Mutating an antibody Fv against an L,D-TPase catalytic domain-containing protein

Target, an L,D-TPase catalytic domain-containing protein from Alphaproteobacteria: MIFTATSDGRIDIAGREAACVLGRSGVLPAADKREGDGASPLGVWPLRRVLYRPDREAPPATGLPVVALKPDDGWCDAPGDPAYNRPVRLPYPASAEQMWREDRVYDLVVILGHNDDPPVSPMGSAIFLHLVQPDRSATAGCVAVSREDMLDLLARARPGDALAILPATPL

Starting Fv, with its heavy (HC) and light (LC) chains each numbered sequentially: VH: QITLKESGPTLVKPTQTLTLTCTFSGFSLSTTGVRVSWIRQPPGKALEWLASIISNDNKYNNPSLKSRLTVTKDTSKNQVVLTMTNMDPVDTATYYCARARPDLATKKVDLIWGQGTLVTVSS VL: DIQMTQSPSSLSTSVGDRVTITCRASQDISIALAWYQQKPGKAPKLLIYAGFFLNSGVASRFSGSGSGTDFTFTISSLQPEDVATYFCQQSLGGIVTFGQGTKLEIK

Predicted starting complex, target first:
């Protein structure tokens, strides 16, 4: 199954249209994407696994691999680092994002197959499907959905499924 | 092969209601990610979008035409229907239906238009 | 309502020339902008969508640029088959507005 997010902030979840939020810079072809550009990469990205906050969420019902987050989980976003766009343990000597956030956006987070086989610096890192902020502000390149829509998507998702990020159709 | 065909009256009197049907062949309207739009073009003038309906039955209408427009979908007949009330001679135009869908294989937009049908509004 | 102002309304130039057409939106539409070519008696053809993405089957001499309110359509080297009317179109929020068109002719 392919879940489809479009640049106009819509996502198709098995025939049901819902809202999503994308990068503050809109969308770019994956080949043009660079670390820090704020854009969501156009393409079809495998759903690798879901991470969750075990202190805030039950393990989600899903066909995807499920991994509990830990407070020292990080994600390296430093171009040129050997662990670029890979999970790391914090503290880490290069730039890395903390996955155990104070806000709720990574209470449920799906790891996407963007720039991960193998990662190429500086073509972008940490492009996930995660939860929206309360104010529904734009992301730095991730796709974000409501908790309700995330749970619906996860309940349908199986290994081999993907998130497509595409331009909105003009008509 | 996907095709669209507009059908309905070619002559309508002022104040009457226009009903146009767009019939799809080679494609099911129950397919996800599909947007069907109605667009018109008066002779020699700019295109004007009228209405759209998407696969989940959400609808979008041109605000300048407000309550004159109704768009509906019948997936069992593979049809989209436009209704436009209170027709006036200024509504004389070629009316098109169009279908757009993201093409996951090419990562492009698959946009197909009907041939269009000229509707004349005169007494 | 978002208004689209397209410029120029008509243009006459020579084969091989660079052609530039502009569209201005009355408010920020991000990259929700498409360009169409229409020949007489035919439905429009989508050339460019989302500001700059070239659609399938469209020649590489066509390009688009811009974001926000100011958008540009370019034909790098005009060919005889490019004689047509060109329209820009915004689609922010699912509501669609077309520009008034630019008629392109060859001298």
């Amino acid at each position: 199954m392919i879940f489809t997010a479009t640049s106009d902030g819509r996502i198709d979840i098995a025939g049901r249209e819902a809202a999503c939020v994308l990068g503050r810079s809109g969308v770019l072809p994956a080949a043009d994407k660079r670390e820090g550009d704020g854009a969501s990469p156009l393409g079809v990205w495998p759903l690798r696994r879901v991470l969750y906050r075990p202190d805030r969420e039950a393990p989600p019902a899903t066909g995807l691999p499920v991994v509990a987050l830990k407070p020292d989980d990080g994600w390296c976003d430093a171009p040129g680092d050997p662990a670029y766009n890979r999970p790391v343990r914090l503290p880490y000597p290069a730039s890395a994002e903390q996955m155990w956030r104070e806000d709720r956006v990574y209470d449920l987070v799906v790891i996407l197959g963007h720039n991960d086989d193998p990662p190429v610096s500086p073509m972008g890192s940490a492009i996930f499907l995660h939860l929206v902020q309360p104010d529904r502000s734009a992301t730095a390149g991730c796709v974000a959905v409501s908790r309700e829509d995330m749970l619906d998507l996860l309940a349908r998702a199986r290994p081999g499924d993907a998130l497509a990020i595409l331009p909105a159709t003009p008509l | 092969q996907i095709t669209l065909k507009e059908s309905g009256p070619t002559l309508v009197k002022p104040t009457q209601t226009l009903t146009l049907t767009c019939t799809f062949s080679g494609f099911s309207l129950s397919t996800t990610g599909v947007r069907v739009s109605w667009i018109r073009q008066p002779p020699g003038k700019a295109l004007e979008w009228l209405a759209s309906i998407i696969s989940n039955d959400n609808k979008y209408n041109n605000p300048s035409l407000k309550s004159r427009l109704t768009v509906t979908k019948d997936t069992s007949k593979n049809q989209v229907v436009l209704t436009m009330t209170n027709m006036d001679p200024v509504d004389t135009a070629t009316y098109y239906c169009a279908r757009a869908r993201p093409d996951l294989a090419t990562k492009k937009v698959d946009l197909i238009w009907g041939q269009g049908t000229l509707v004349t509004v005169s007494s | 309502d978002i208004q689209m102002t397209q410029s120029p309304s008509s243009l006459s130039t020579s084969v091989g020339d660079r052609v530039t057409i502009t569209c201005r939106a009355s408010q920020d539409i991000s990259i929700a902008l498409a360009w169409y070519q229409q020949k007489p008696g035919k439905a429009p053809k989508l050339l460019i969508y989302a500001g700059f993405f070239l659609n399938s089957g469209v020649a590489s001499r066509f390009s688009g640029s811009g974001s926000g309110t100011d958008f540009t359509f370019t034909i790098s080297s005009l060919q005889p088959e490019d004689v047509a009317t060109y329209f820009c179109q915004q689609s922010l929020g699912g509501i669609v507005t077309f520009g008034q068109g630019t008629k392109l002719e060859i001298k």

Every structure and binding effect described here is a computed prediction, not a measurement.

1. Mutant HC p.Asn56Val; predicted target binding is about the same. Asn56, in CDR-H2, rests against target Glu17, whereas valine finds no lasting partner. LC Tyr49 also loses its contact with target Pro170. Neither contact seems to contribute much here, and the starting design remains the running best.

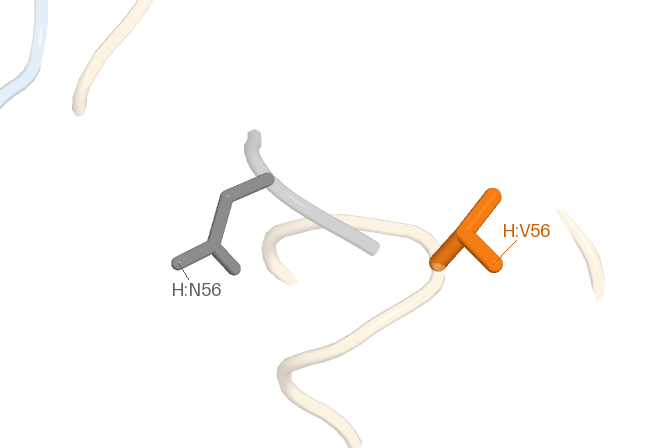
HC p.Asn56Val, with the old binder laid onto the new pose, the old side chain gray and the new one orange; target residues, otherwise blue, are too distant to be drawn. Only one of the repeated predictions is pictured each time, with dashes for its possible hydrogen bonds; some don't hold up in repeat predictions, and the text doesn't count them.

2. Binding to the target after LC p.Phe53Leu is predicted to improve. This CDR-L2 position trades a contact with target Leu42 for one with Pro29. The pose shifts, bringing LC Phe52 against target Leu28, while HC Arg35 loses a hydrogen bond to the backbone of target Leu171. A smaller hydrophobic side chain may let the loop settle better on this nonpolar patch. The mutant becomes the running best.

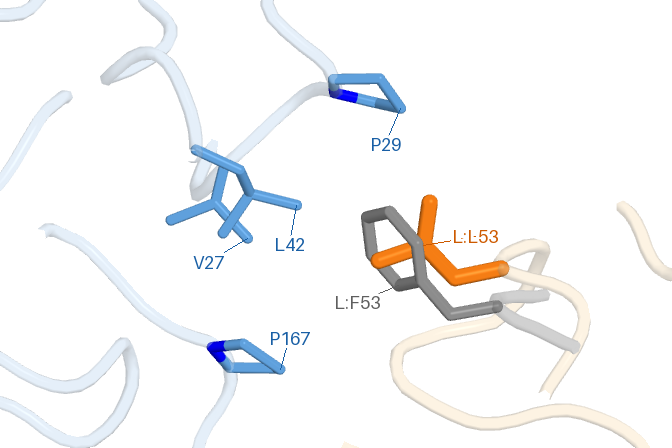
LC p.Phe53Leu with target Val27, Pro29, Leu42 and Pro167.

3. With HC p.Lys108Val, the binder is predicted to bind the target far less tightly. Lys108, in CDR-H3, only grazes target Pro167, and the mutant cannot be placed reliably on the target, so contacts do not explain the drop. A beta-branched residue might disturb the loop's shape. Lys108 stays.

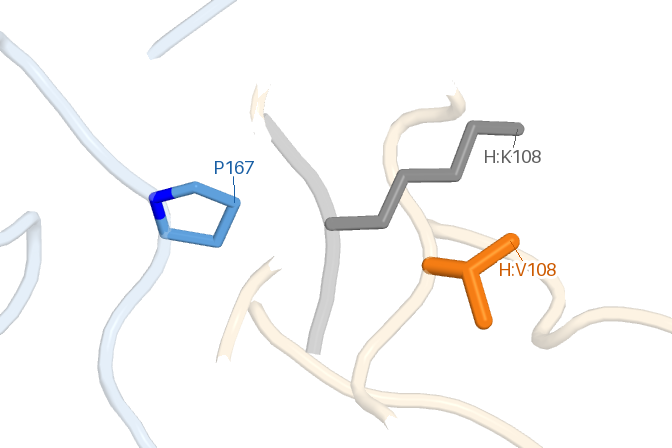
HC p.Lys108Val with target Pro167.

4. The HC p.Lys107Val + LC p.Ile31Phe + LC p.Ala32Gly variant shows far better predicted binding. In CDR-H3, Val107 keeps the lysine's contacts with target Gly43 and Leu166 and adds Leu42, a nonpolar setting that plausibly suits an uncharged side chain. In CDR-L1, Ile31 only brushes target Gly26 and Val27, but Phe31 lies against Ser25 and Gly26. LC position 32 has no stable contact before or after. The individual effects cannot be separated, and all three mutations enter the running best.

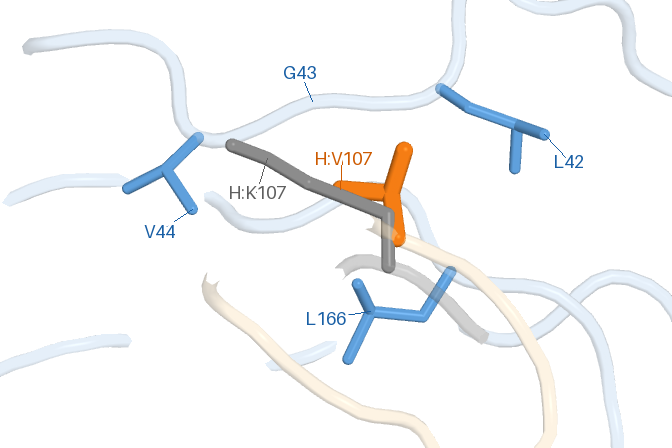
HC p.Lys107Val with target Leu42, Gly43, Val44 and Leu166.

5. Against the target, HC p.Asn56Asp makes for an essentially unchanged binder in the prediction. Asn56 by now only skims target Gly15, and aspartate makes no persistent contact. A close approach between the like charges of HC Arg35 and target Arg10 disappears without evident benefit. As with valine, position 56 looks peripheral, and the running best is unchanged.

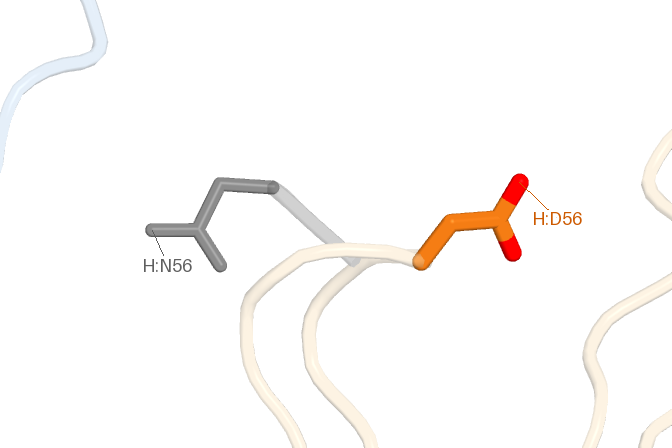
HC p.Asn56Asp, with the old binder laid onto the new pose and no target residue near enough to draw.

6. The HC p.Val109Asn + LC p.Phe31Asp form of the binder is expected to grip the target far less tightly. Val109, in CDR-H3, touches target Pro167, Thr169 and Pro170, while asparagine keeps only Thr169. LC Asp31 replaces the ring's packing with hydrogen bonds to target Ser7 and the Val27 backbone. HC Arg35 gains a salt bridge to target Glu17, but the new polar contacts apparently cannot repay the lost packing. Neither mutation is kept.

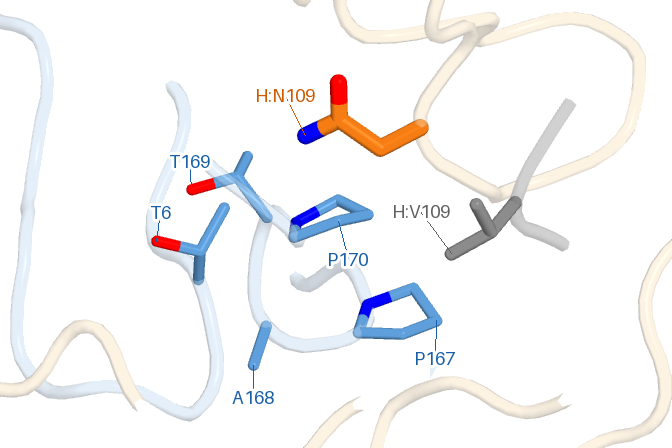
HC p.Val109Asn with target Pro167, Ala168, Thr169 and Pro170.

7. Mutant LC p.Gln89Phe + LC p.Gly94Gln; predicted target binding is greatly diminished. In CDR-L3, Gln89 sits against target Pro170 and hydrogen-bonds to its backbone, while Gly94 hardly reaches target Arg10. The mutant yields no trustworthy pose, so its contacts are unknown. The rigid ring could crowd the site, or the loop could need glycine's flexibility. Both mutations are dropped.

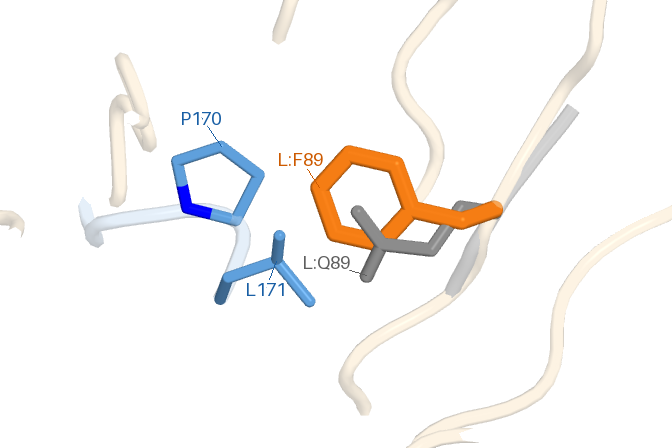
LC p.Gln89Phe, laid onto the earlier design's pose, with target Pro170 and Leu171.

8. Binding to the target after HC p.Ala100Thr + HC p.Pro102Leu is predicted to improve greatly. In CDR-H3, Thr100 retains alanine's contact with target Thr169 and adds a hydrogen bond to the Pro170 backbone, which LC Gln89 gives up. HC Pro102 touches target Leu166 and Thr169, whereas leucine covers the hydrophobic pair Leu166 and Pro167. LC Ser30 and Phe31 also gain hydrogen bonds to the backbone of target Ser7. Either mutation or both could be responsible, and the pair joins the running best.

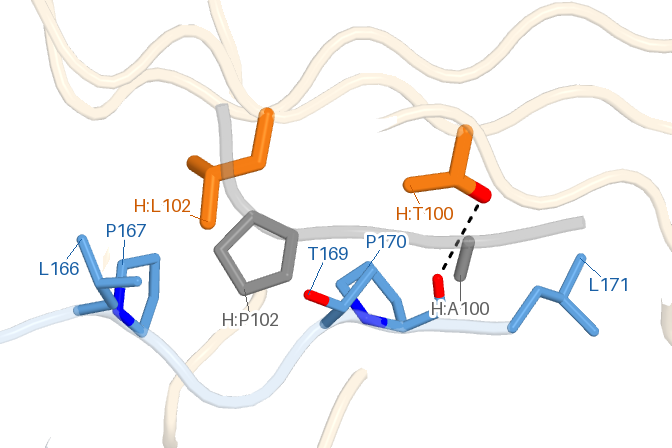
HC p.Ala100Thr + HC p.Pro102Leu with target Leu166, Pro167, Thr169, Pro170 and Leu171.

9. With HC p.Val109Thr + LC p.Gly32Ser, the modelled binder appears to bind the target far less tightly. HC Thr109 still meets target Pro170, and LC position 32 goes from faint contacts with target Ser7, Asp8 and Ala168 to a faint one with Asp8 alone. Next door, LC Ser30 and Phe31 lose their hydrogen bonds to the target Ser7 backbone. Serine may displace CDR-L1, or threonine's hydroxyl may sit poorly beside the proline. The running best stands.

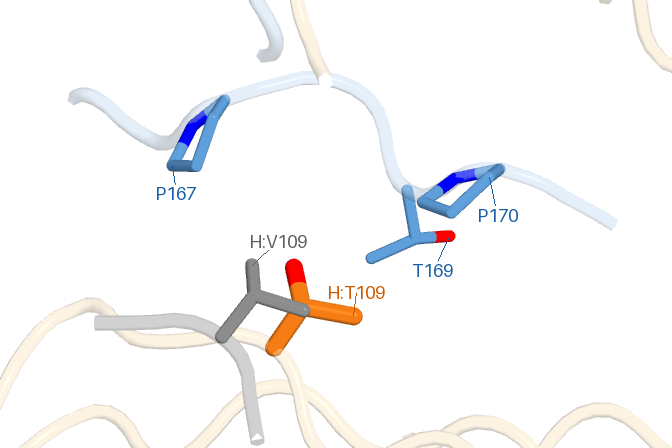
HC p.Val109Thr with target Pro167, Thr169 and Pro170.

10. The LC p.Phe52Val variant shows roughly unchanged predicted binding. The CDR-L2 ring covers target Ser25, Gly26 and Leu28, while valine only grazes Ser25 and Val27. LC Leu53 picks up a contact with target Val27, which may compensate. The ring seems dispensable despite its contacts, but the running best keeps Phe52.

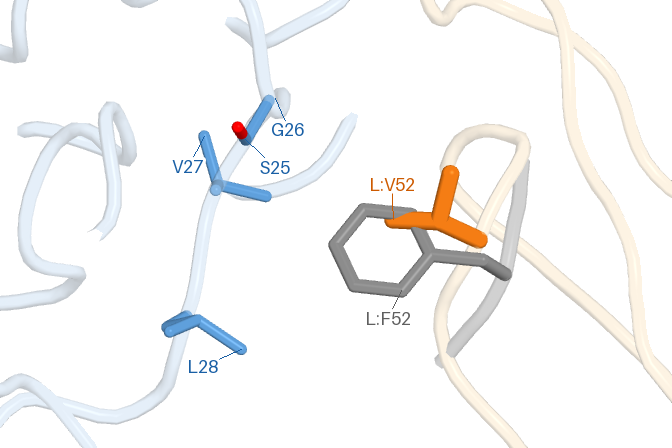
LC p.Phe52Val with target Ser25, Gly26, Val27 and Leu28.

11. Against the target, HC p.Val109Phe + HC p.Leu111Trp + LC p.Gln89Met makes for a binder of about the same predicted strength. HC position 109 switches from target Pro170 to Pro167, and Trp111, also in CDR-H3, adds Pro170 to leucine's contact with Leu171. LC Met89 touches target Pro170 and Leu171 but lacks glutamine's hydrogen bond to the Leu171 backbone. That backbone also loses HC Arg35 as a partner and gains HC Trp113 and LC Tyr36. Gains and losses seem to cancel, and nothing is carried forward.

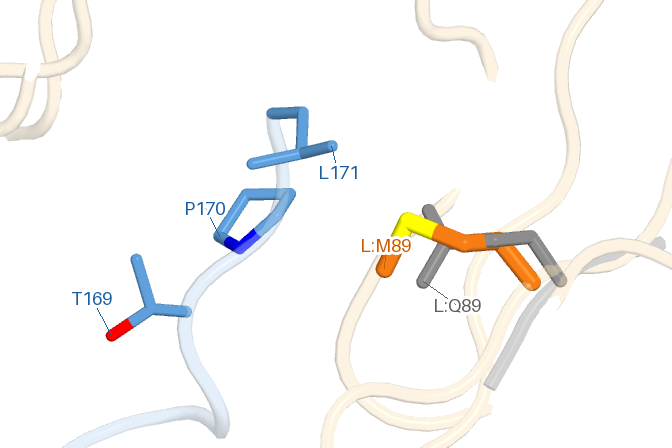
LC p.Gln89Met with target Thr169, Pro170 and Leu171.

12. The HC p.Leu104Val + HC p.Leu111Asn + LC p.Ala50Asp form is predicted to grip the target far less tightly. In CDR-H3, Val104 preserves the contact with target Leu166, but Asn111 nearly loses leucine's contact with target Leu171. In CDR-L2, Asp50 stays against target Pro167 and adds hydrogen bonds to Ser7 and the Ala168 backbone. Possible costs are the thinner hydrophobic lining around Leu171 and the partial burial of a charge. None of the three is kept.

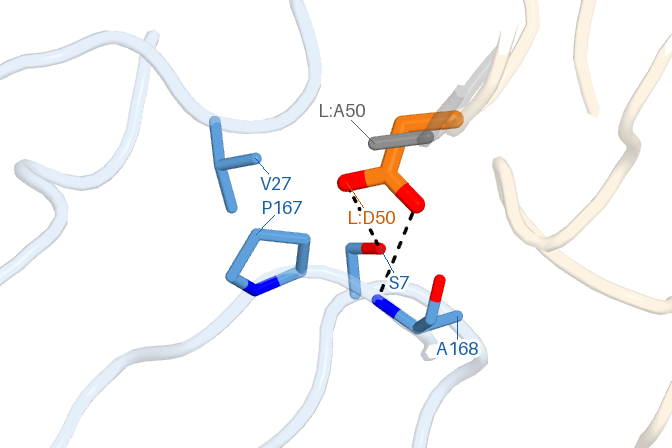
LC p.Ala50Asp with target Ser7, Val27, Pro167 and Ala168.

13. Mutant HC p.Arg35Trp; computed target binding is essentially preserved. Like arginine, tryptophan at this CDR-H1 position lies against target Leu171 and hydrogen-bonds to its backbone, and it also reaches Thr169. The positive charge therefore looks unnecessary when another large hydrogen-bond donor takes its place. The running best retains Arg35.

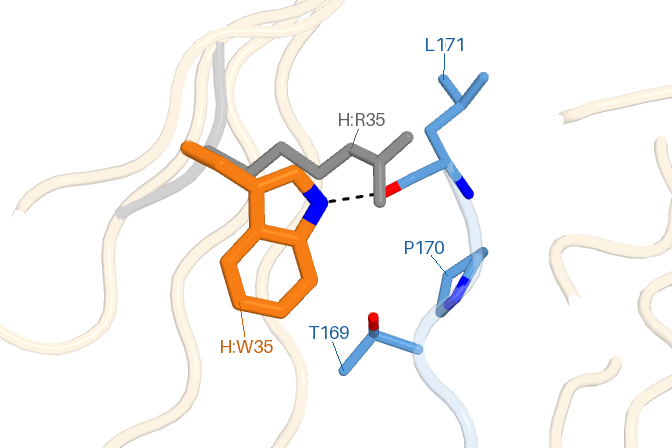
HC p.Arg35Trp with target Thr169, Pro170 and Leu171.

14. Binding to the target after LC p.Phe31Lys + LC p.Gln89Met is predicted to fall sharply. Phe31 spans target Ser7, Arg24, Ser25 and Gly26 and hydrogen-bonds to Ser7 through its backbone, whereas lysine keeps only Gly26. LC Met89 again swaps a hydrogen bond to target Leu171 for packing. Methionine is tolerated in mutant 11, which points toward Lys31 as the cause, although the accompanying mutations differ. Both are discarded.

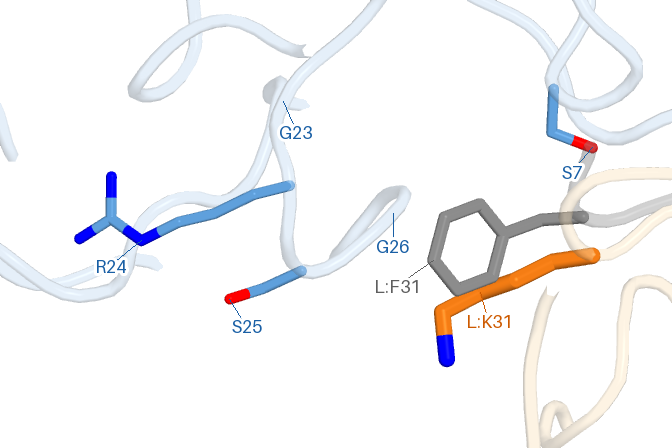
LC p.Phe31Lys with target Ser7, Gly23, Arg24, Ser25 and Gly26.

15. With HC p.Leu102Glu + LC p.Phe31Met, the binder is expected to bind the target much less tightly. HC Glu102 exchanges target Pro167 for Thr169 and brings a charge next to hydrophobic Leu166. LC Met31 preserves the backbone hydrogen bonds to target Ser7, but its packing shrinks to Gly26, and LC Ser30 loses its own bond to Ser7. Either the charge or the missing ring could account for the drop. The running best is unchanged.

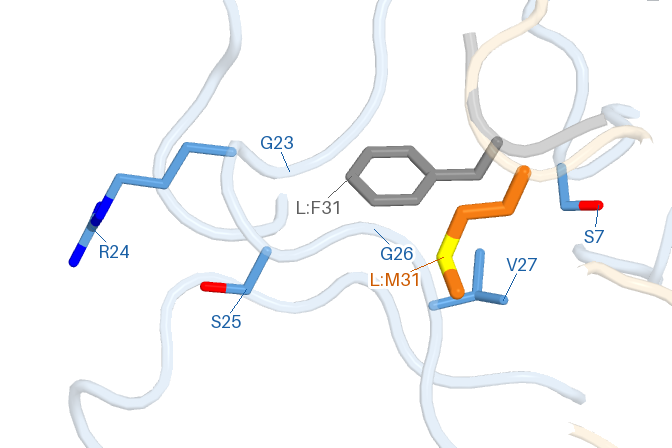
LC p.Phe31Met with target Ser7 and Gly23 through Val27.

16. The HC p.Thr100Ala + LC p.Phe31Ile variant shows far poorer predicted binding. Both mutations restore starting residues. HC Ala100 still touches target Thr169 but has no hydroxyl to bond with the Pro170 backbone. LC Ile31 contacts only target Val27, giving up Ser7 and Arg24 through Gly26. This suggests that at least one of Thr100 and Phe31 matters a great deal, and both stay.

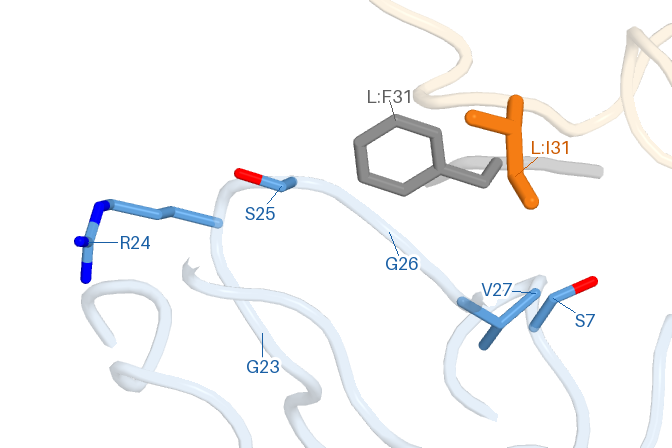
LC p.Phe31Ile with target Ser7 and Gly23 through Val27.

The overall best is mutant 8, which carries HC p.Ala100Thr + HC p.Pro102Leu + HC p.Lys107Val + LC p.Ile31Phe + LC p.Ala32Gly + LC p.Phe53Leu. It is predicted to bind far better than the starting design, and its interface is modelled with confidence.

Final sequence: VH: QITLKESGPTLVKPTQTLTLTCTFSGFSLSTTGVRVSWIRQPPGKALEWLASIISNDNKYNNPSLKSRLTVTKDTSKNQVVLTMTNMDPVDTATYYCARTRLDLATVKVDLIWGQGTLVTVSS VL: DIQMTQSPSSLSTSVGDRVTITCRASQDISFGLAWYQQKPGKAPKLLIYAGFLLNSGVASRFSGSGSGTDFTFTISSLQPEDVATYFCQQSLGGIVTFGQGTKLEIK

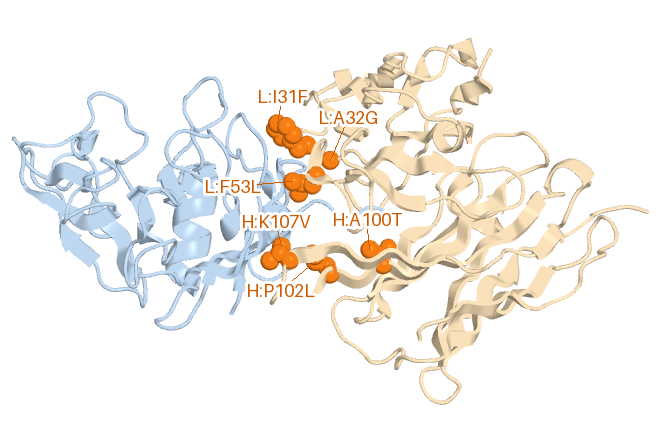
The whole final complex, with the target pale blue, the binder pale orange and the side chains that differ from the start as orange spheres.

If you are designing against this target, the predictions favor a mostly hydrophobic cradle for its Leu166 to Leu171 stretch. HC Leu102, Leu104 and Val107 cover target Leu166, HC Val109 and LC Tyr49 meet Pro170, and HC Leu111 joins framework residues around Leu171. Hydrogen-bonding side chains at HC Arg35, HC Thr100, LC Gln89 and LC Ser91 hold the backbone of that stretch. Near target Ser7 and Arg24 through Gly26, the predictions favor an aromatic ring at LC 31 with glycine beside it. They also prefer leucine to phenylalanine at LC 53, the only gain traced to a single mutation. HC 35, HC 56 and LC 52 tolerate the replacements tried.

The predictions argue against valine at HC 108. They also disfavor polar or charged residues at HC 102, 109 and 111, replacing LC Phe31 or Gly32, and pairing LC Phe89 with Gln94, although that evidence comes entirely from combined mutations. Extra hydrogen bonds or a salt bridge do not rescue predicted binding in the mutants that gain them while exchanging hydrophobic contact residues for polar ones.